The starting design was a nanobody with all three of its CDR loops against a patch of loops and strands on the target, a Cupin 2 conserved barrel domain-containing protein.

Target sequence: MLIKKDKAKIVDKGAKKIRKYTSPGRKLEINHMILNGRTPEREGTFLCETKVHFMVFVIKGNGKMYVGDEIFEVSEGDCVDVPAGTKFAAEGYDFEYITAESPAWYSEQATIVDKDGNIVEK

Starting nanobody: DVQLVESGGGLVQPGGSLRLSCAASESIFSHYSMAWYRQGPGEQRELVAVIFTDGSTLYADSVKGRFTISRDNAKNMVYLLMSNLRPEDTAVYYCNRSPRDPWGQGTQVTVSS

This is the structural model for those sequences.
């Protein structure tokens, strides 16, 4: 099945813009991420996908990725593996990457945590 | 959304220095990354420098070693110190936190021989 660019779901959230390509069975999802800032935007906060495992493949620019307790400086062609339950943040300007997610993202499993892993907002 | 005001531009000779300033309408810079961009005559706006939330920095190759981005959280200011200026650095300079913020008017830097 073809999922055309103009049929992909767009999510636009300040610093990040996401084009989402969801497999019909929702077992896989690919996103094109454009980042100009930080995700999550506030310093000291992190995404925690409690049930979704994702990988990040950088396609344009340079950035930083906070993965668990590690900080990676990444550039075009680099790939980062993020197991479910691992806290994550990214920062960059003119920075683009692809995410591959399994299963497709859903809001019930997602949390925002602080540096110690405490939930600070949903 | 936050309004950003750039200042500190001017006319300078090649090899000279300038310090640009970026002020925000709200006290927010300590919590966000910030970037400087520039746009030359007839050109697209291009990224120049980034300061990340942890204080680390990133520079375009064309300015690396000559420009320094810094932040003063107490004053809610971000700076771009430009040294050893070249005619190619002639541009309007803009700061930006996020695409959701409107671009300011920028500050003109002119490097003339």
């Amino acid at each position: 099945m073809l999922i055309k660019k103009d049929k992909a779901k767009i999510v636009d959230k300040g610093a990040k813009k996401i084009r989402k390509y969801t497999s019909p069975g929702r077992k896989l999802e690919i996103n094109h991420m454009i980042l100009n800032g930080r995700t999550p935007e506030r310093e000291g906060t992190f995404l925690c996908e409690t049930k979704v495992h994702f990988m990040v493949f950088v396609i344009k620019g340079n950035g930083k990725m906070y993965v668990g307790d590690e900080i990676f400086e990444v550039s075009e062609g680099d790939c980062v593996d993020v197991p479910a339950g691992t806290k994550f943040a990214a920062e960059g300007y003119d920075f683009e990457y692809i995410t591959a997610e399994s299963p497709a993202w859903y809001s019930e499993q997602a949390t925002i945590v602080d540096k110690d892993g405490n939930i600070v907002e949903k | 959304d936050v309004q950003l005001v750039e200042s500190g531009g001017g006319l300078v000779q090649p090899g000279g220095s300038l310090r640009l300033s970026c002020a925000a309408s709200e006290s927010i810079f300590s919590h966000y990354s910030m970037a400087w961009y520039r746009q030359g005559p007839g050109e697209q706006r291009e990224l120049v420098a980034v300061i990340f939330t942890d204080g680390s920095t990133l520079y375009a190759d064309s300015v690396k070693g000559r420009f320094t981005i810094s932040r003063d959280n107490a004053k809610n200011m971000v700076y771009l110190l430009m040294s050893n200026l070249r005619p190619e650095d002639t541009a309007v300079y803009y700061c930006n936190r996020s695409p959701r913020d409107p671009w300011g008017q920028g500050t003109q830097v002119t490097v003339s021989s």

Residues are numbered sequentially along each chain, not by an antibody scheme. The nanobody's Ser33, Ala35, Leu47, Val50 and Arg97 gathered around the target's Tyr93. CDR2 lay against target Lys64 and Glu91, while CDR3 reached Gly14, Asn36 and Glu41.

All structures and effects here came from computational prediction, and none was measured. Each round changed the template, meaning the best design so far.

## Round 1

Checked in silico, A35S+T53V+L58Y+P99N looked like a major downgrade, with no reliable pose. The binder's Thr53 had hydrogen-bonded to target Glu91. Valine has a similar shape but no hydroxyl, a plausible cost, though the other swaps also altered contacts with target Tyr93, Asn62 and Asn36.

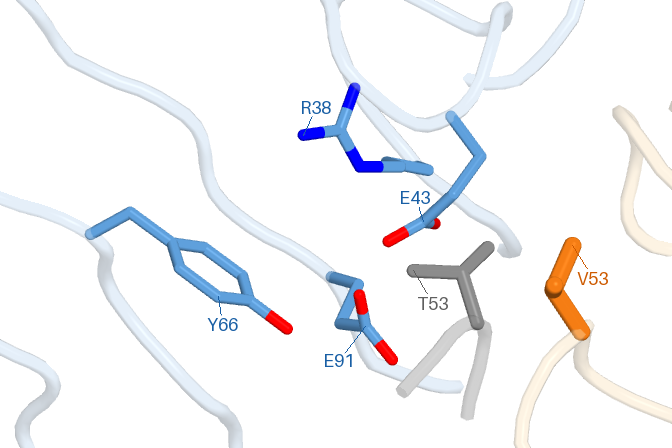
T53V near target Arg38, Glu43 and Glu91, with the old side chain gray, the new one orange and target residues blue. In every panel, a dashed line is a polar contact in that particular model; the text goes by what most predictions agree on, which may be fewer bonds.

## Round 2

As for R97Y, the binder was predicted to bind far worse. Arg97 in CDR3 had hydrogen-bonded to target Tyr93 through its backbone. Tyrosine has the same backbone, so its stiff ring may have disturbed the loop, but the variant could not be placed with confidence.

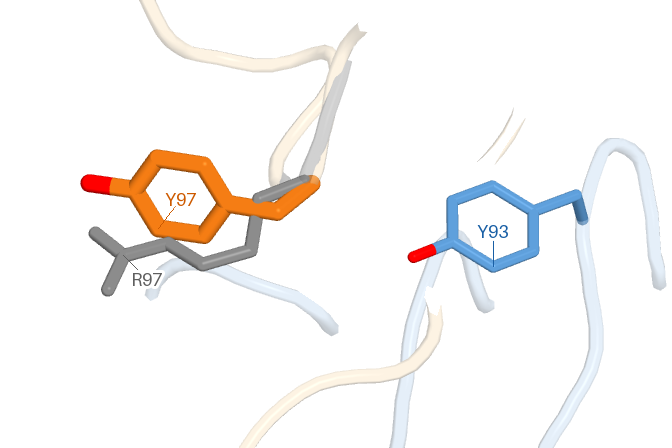
R97Y beside target Tyr93, overlaid on the template's pose.

## Round 3

The modelled interaction of H31G+P99R lost a great deal of strength against the template. The binder's His31 had made a backbone-to-backbone hydrogen bond with target Glu43, and Pro99 had rested on target Asn36. Both swaps allow more backbone freedom, but the uncertain pose left the cause open.

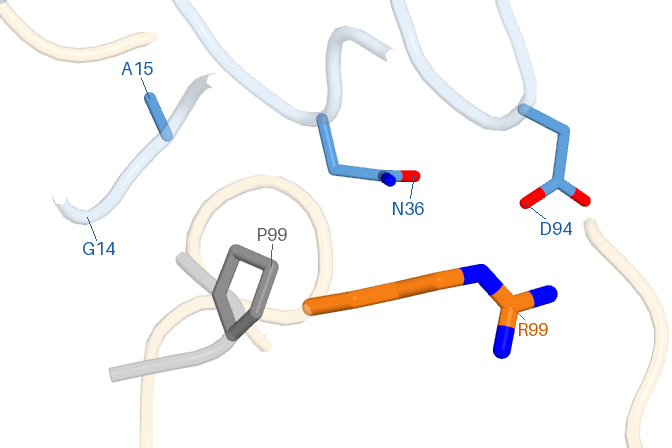
P99R near target Gly14, Ala15 and Asn36, overlaid on the template's pose.

## Round 4

S33F+D54L+N96L+R97V looked like a steep downgrade in silico and found no convincing pose. Greasy side chains replaced polar ones throughout, removing the Ser33 hydroxyl that bonded to target Tyr93 and the Asp54 charge that paired with target Lys64. Either loss could have hurt, as could the CDR3 changes beside Tyr93.

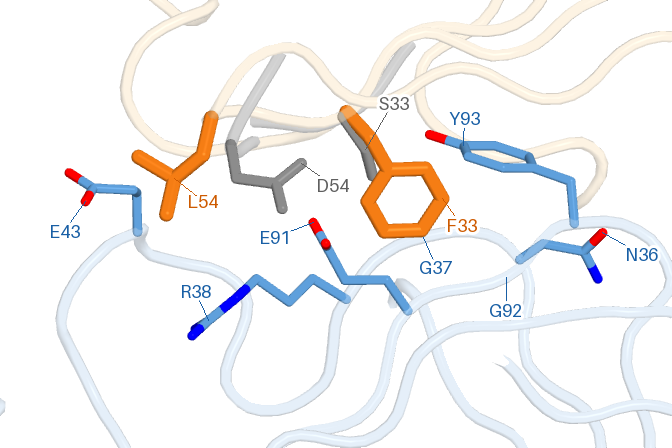
S33F and D54L near target Arg38, Glu91 and Tyr93, overlaid on the template's pose.

## Round 5

With L58G+P99R, predicted binding ended up worse. Glycine removed the CDR2 side chain that had leaned on target Asn62, while arginine replaced the proline against target Asn36. No dependable pose emerged to show what compensated, if anything.

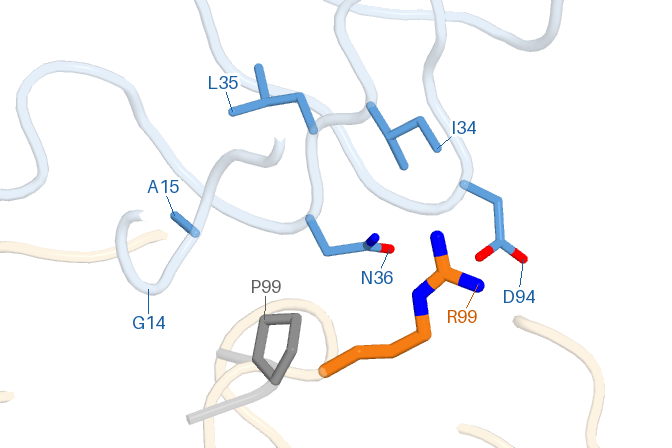
P99R near target Gly14, Ala15 and Asn36, overlaid on the template's pose.

## Round 6

The V50Q variant lost much of the template's computed strength, and its placement was uncertain. Val50 in CDR2 had offered a nonpolar surface to target Tyr93. Glutamine's amide needs hydrogen-bond partners and probably suited that aromatic neighbor poorly.

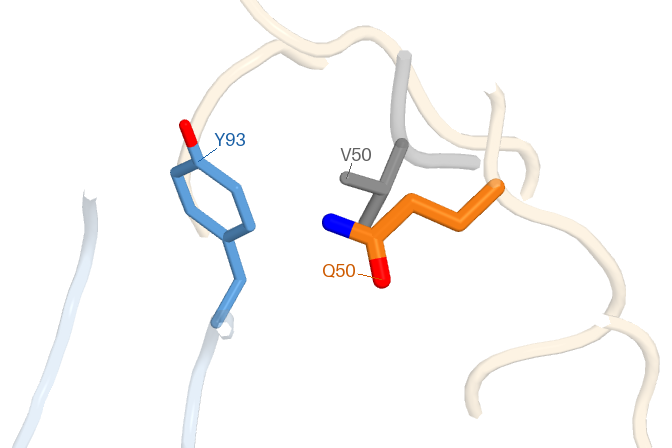
V50Q beside target Tyr93.

## Round 7

Checked in silico, P99T looked like a large downgrade, without a trustworthy pose. Proline restricts the backbone, so it may have held CDR3 in shape against target Asn36. Threonine apparently offered nothing to make up for it.

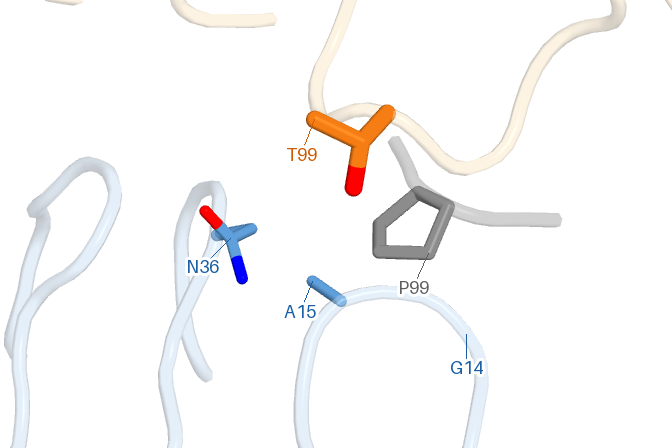
P99T near target Gly14, Ala15 and Asn36.

## Round 8

As for Y32H+S33I+F52K+D54Q, expected binding was far worse. The binder's Tyr32 had touched target Glu41, Ser33 had bonded to Tyr93, and Phe52 and Asp54 had both engaged Lys64. Adding a positive charge near that lysine while removing a negative one may have been costly, but no clear pose confirmed it.

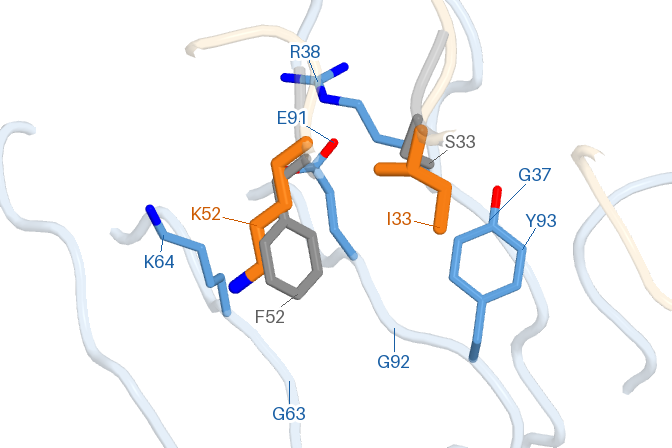
S33I and F52K near target Lys64, Glu91 and Tyr93, overlaid on the template's pose.

## Round 9

The predicted interaction of V50Q+P99R fell far short of the template's, and its pose was unresolved. Glutamine had already fared badly in place of the valine against target Tyr93, and arginine at binder position 99 did not rescue it.

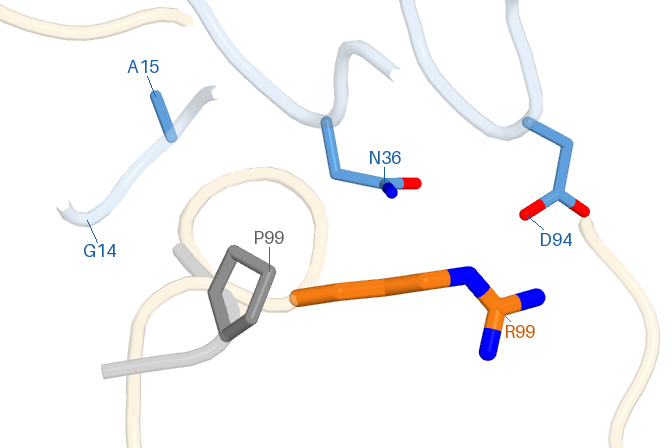
P99R near target Gly14, Ala15 and Asn36, overlaid on the template's pose.

## Round 10

S98A looked like a severe downgrade in silico, with no settled pose. Ser98 in CDR3 had only grazed target Gly14, Ala15, Asn36 and Glu41, so its contacts did not explain the drop. Its hydroxyl may have supported the loop itself.

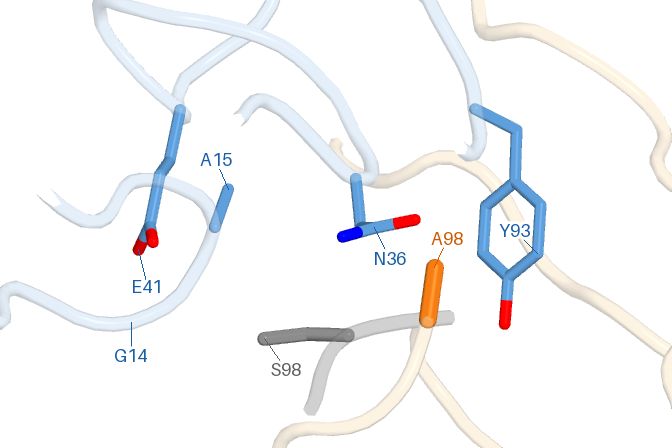
S98A near target Gly14, Ala15, Asn36 and Glu41.

## Round 11

With H31G+Y59I, the binder was predicted to bind better, and this became the template. Gly31 kept the backbone hydrogen bond to target Glu43, which needed no histidine side chain. Neither Tyr59 nor Ile59 touched the target steadily. The contacts therefore left the gain unexplained, and neither swap could take sole credit.

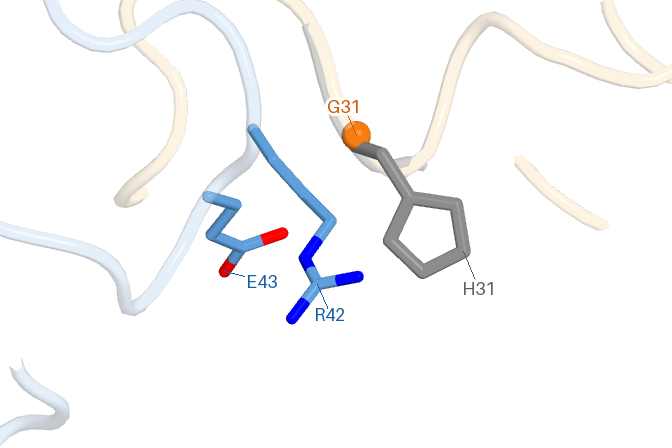
H31G beside target Arg42 and Glu43.

## Round 12

The R100H variant gained modelled strength over the template and replaced it. The binder's Arg100 had formed a salt bridge with target Glu41. Histidine gave that up, stayed against Gly14, and hydrogen-bonded to Asp12 and the Gly14 backbone. Its compact polar ring seemed well matched to that stretch of the target.

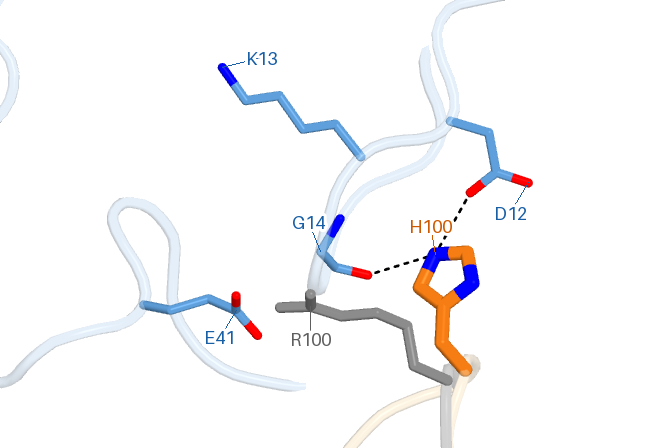
R100H among target Asp12, Lys13, Gly14 and Glu41.

## Round 13

Checked in silico, S33T+S56A looked like a big downgrade and lacked a credible pose. The binder's Ser33 had fitted against target Glu91 and Tyr93, where threonine's extra methyl may have been too much. Alanine also removed the Ser56 hydroxyl that bonded to target Lys64.

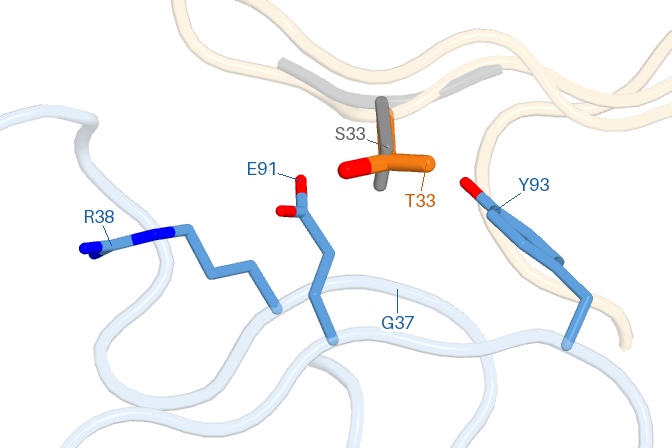
S33T near target Glu91 and Tyr93, overlaid on the template's pose.

## Round 14

As for S33T+I59Y+P99S+H100R, predicted binding was much worse. The set undid two accepted swaps, including the histidine bonded to target Asp12, and replaced the proline against target Ala15 and Asn36. Threonine at binder position 33 was again a suspect, but the pose was too uncertain to assign blame.

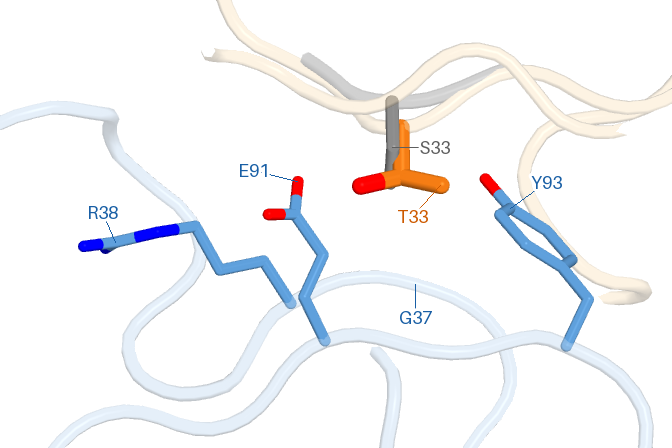
S33T near target Gly37, Arg38, Glu91 and Tyr93, overlaid on the template's pose.

## Round 15

The computed interaction of F52Y+T53R+P99K+H100R was far weaker than the template's, with no firm placement. A long arginine replaced the threonine fitted between target Glu43 and Glu91. Those acids might seem inviting, but target Arg38 was also close, so crowding or repulsion could have contributed, alongside the other swaps.

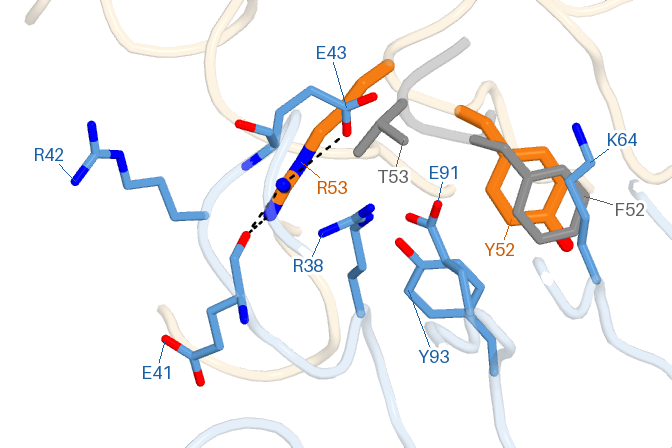
T53R and F52Y near target Arg38, Glu43, Lys64 and Glu91.

## Round 16

F52L+L58G+P99R+H100R looked like an upgrade in silico and became the template. The pose shifted. Where the binder's Phe52 had lain on target Lys64 and Glu91, the smaller leucine settled against Gly37, Glu91 and Gly92. Gly58 lost the contact with target Asn62 and only brushed Tyr93.

In CDR3, Arg99 traded proline's packing for a salt bridge to target Asp12 and a hydrogen bond to the Gly14 backbone, taking over His100's partners. That apparently freed Arg100 to pair with target Glu41 again, so both acids had a positive partner.

Elsewhere, Ser33 let go of target Tyr93, while the binder's Tyr32, Leu47 and Thr53 picked up Arg42, Asn36 and Arg38, respectively. L58G+P99R had lost in round 5, so its value seemed to depend on the surrounding residues.

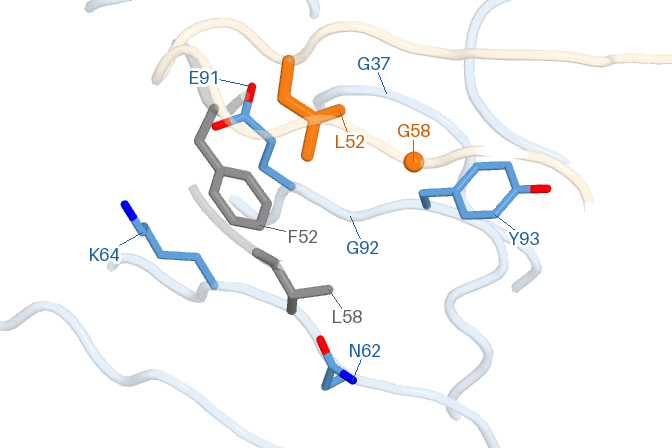
F52L and L58G near target Gly37, Asn62, Lys64, Glu91 and Tyr93.

## Round 17

With S33T+V50Q, expected binding ended up far worse. The binder's Ser33 had only skimmed the target, but Val50 had still pressed on Tyr93. Neither replacement held a steady contact, and Thr53 lost its packing against target Arg38 and its backbone bond to Glu91. As in round 6, glutamine seemed a poor neighbor for Tyr93.

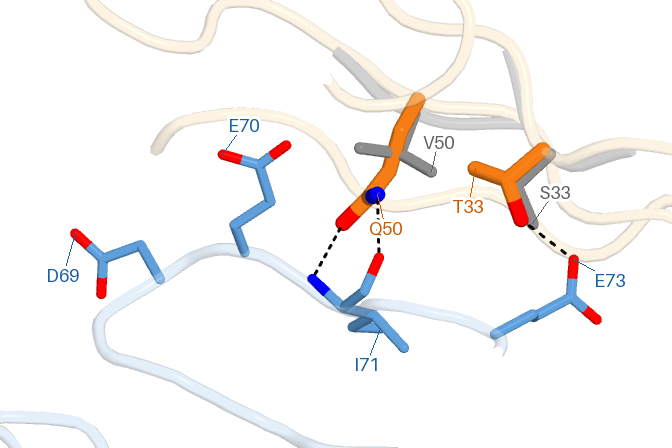
V50Q and S33T with target Asp69, Glu70, Ile71 and Glu73, the old binder overlaid on the new pose.

## Round 18

The I59W variant lost considerable predicted strength against the template. The binder's Ile59 had scarcely reached target Tyr93, whereas Trp59 hydrogen-bonded to it through its backbone. That added contact did not explain the loss, though tryptophan's bulk may have been hard to accommodate.

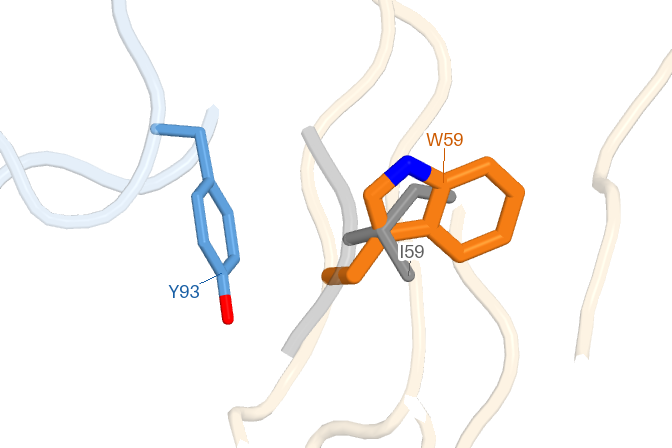
I59W beside target Tyr93.

## Round 19

Checked in silico, V50M+D54R looked like a wash, so the template stayed. Methionine kept valine's contact with target Tyr93 and also reached Asn36 and Gly37. Arg54 exchanged aspartate's salt bridge to target Lys64 for one to Glu43, ending the like-charge pairing with Glu91. Meanwhile, the binder's Thr53 gained a hydrogen bond to Glu43 but lost its hold on Arg38 and its bonds to Glu91. Gains and losses appeared to cancel.

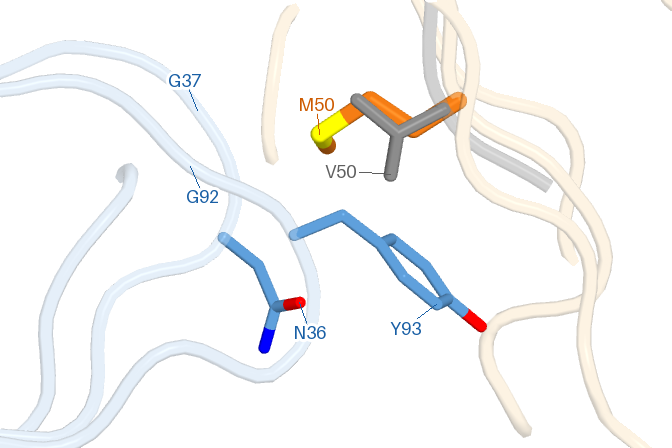
V50M near target Asn36, Gly37, Gly92 and Tyr93.

## What this target wants

The best design came from round 16 and carried H31G+F52L+L58G+Y59I+P99R relative to the start. It was predicted to bind far better than the original, with a confidently modelled interface.

Final nanobody: DVQLVESGGGLVQPGGSLRLSCAASESIFSGYSMAWYRQGPGEQRELVAVILTDGSTGIADSVKGRFTISRDNAKNMVYLLMSNLRPEDTAVYYCNRSRRDPWGQGTQVTVSS

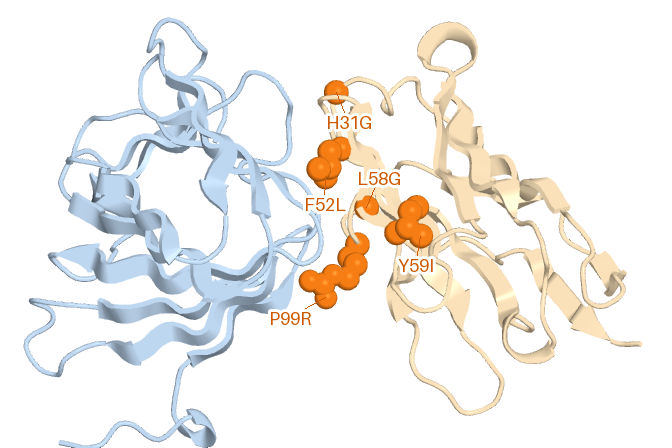
The final complex, with the target pale blue, the binder pale orange and side chains that differ from the start as orange spheres.

The predictions favor nonpolar side chains around the target's Tyr93, supplied by the binder's Leu47 and Val50. Methionine at 50 was tolerated alongside D54R, while every variant with glutamine there lost heavily. Nearby, Leu52 fitted against target Gly37, Glu91 and Gly92, and Thr53 offered a small hydrogen-bonding side chain to Glu91.

They also favor matched charges: the binder's Arg99 with target Asp12, Arg100 with Glu41, and Asp54 with Lys64. Arg99 succeeded only in a combination that shifted the pose, and replacing proline lost in every other setting tried. Some positions needed only their backbone, as with Gly31 bonding to target Glu43 and Ala60 to Tyr93.

Finally, the predictions argue against tryptophan at binder position 59, tyrosine at 97 and alanine at 98, each costly on its own. Anything larger than serine at 33 also lost, though always alongside other swaps. Even lightly touching positions deserve care, since they may hold the loops in the shape this target suits.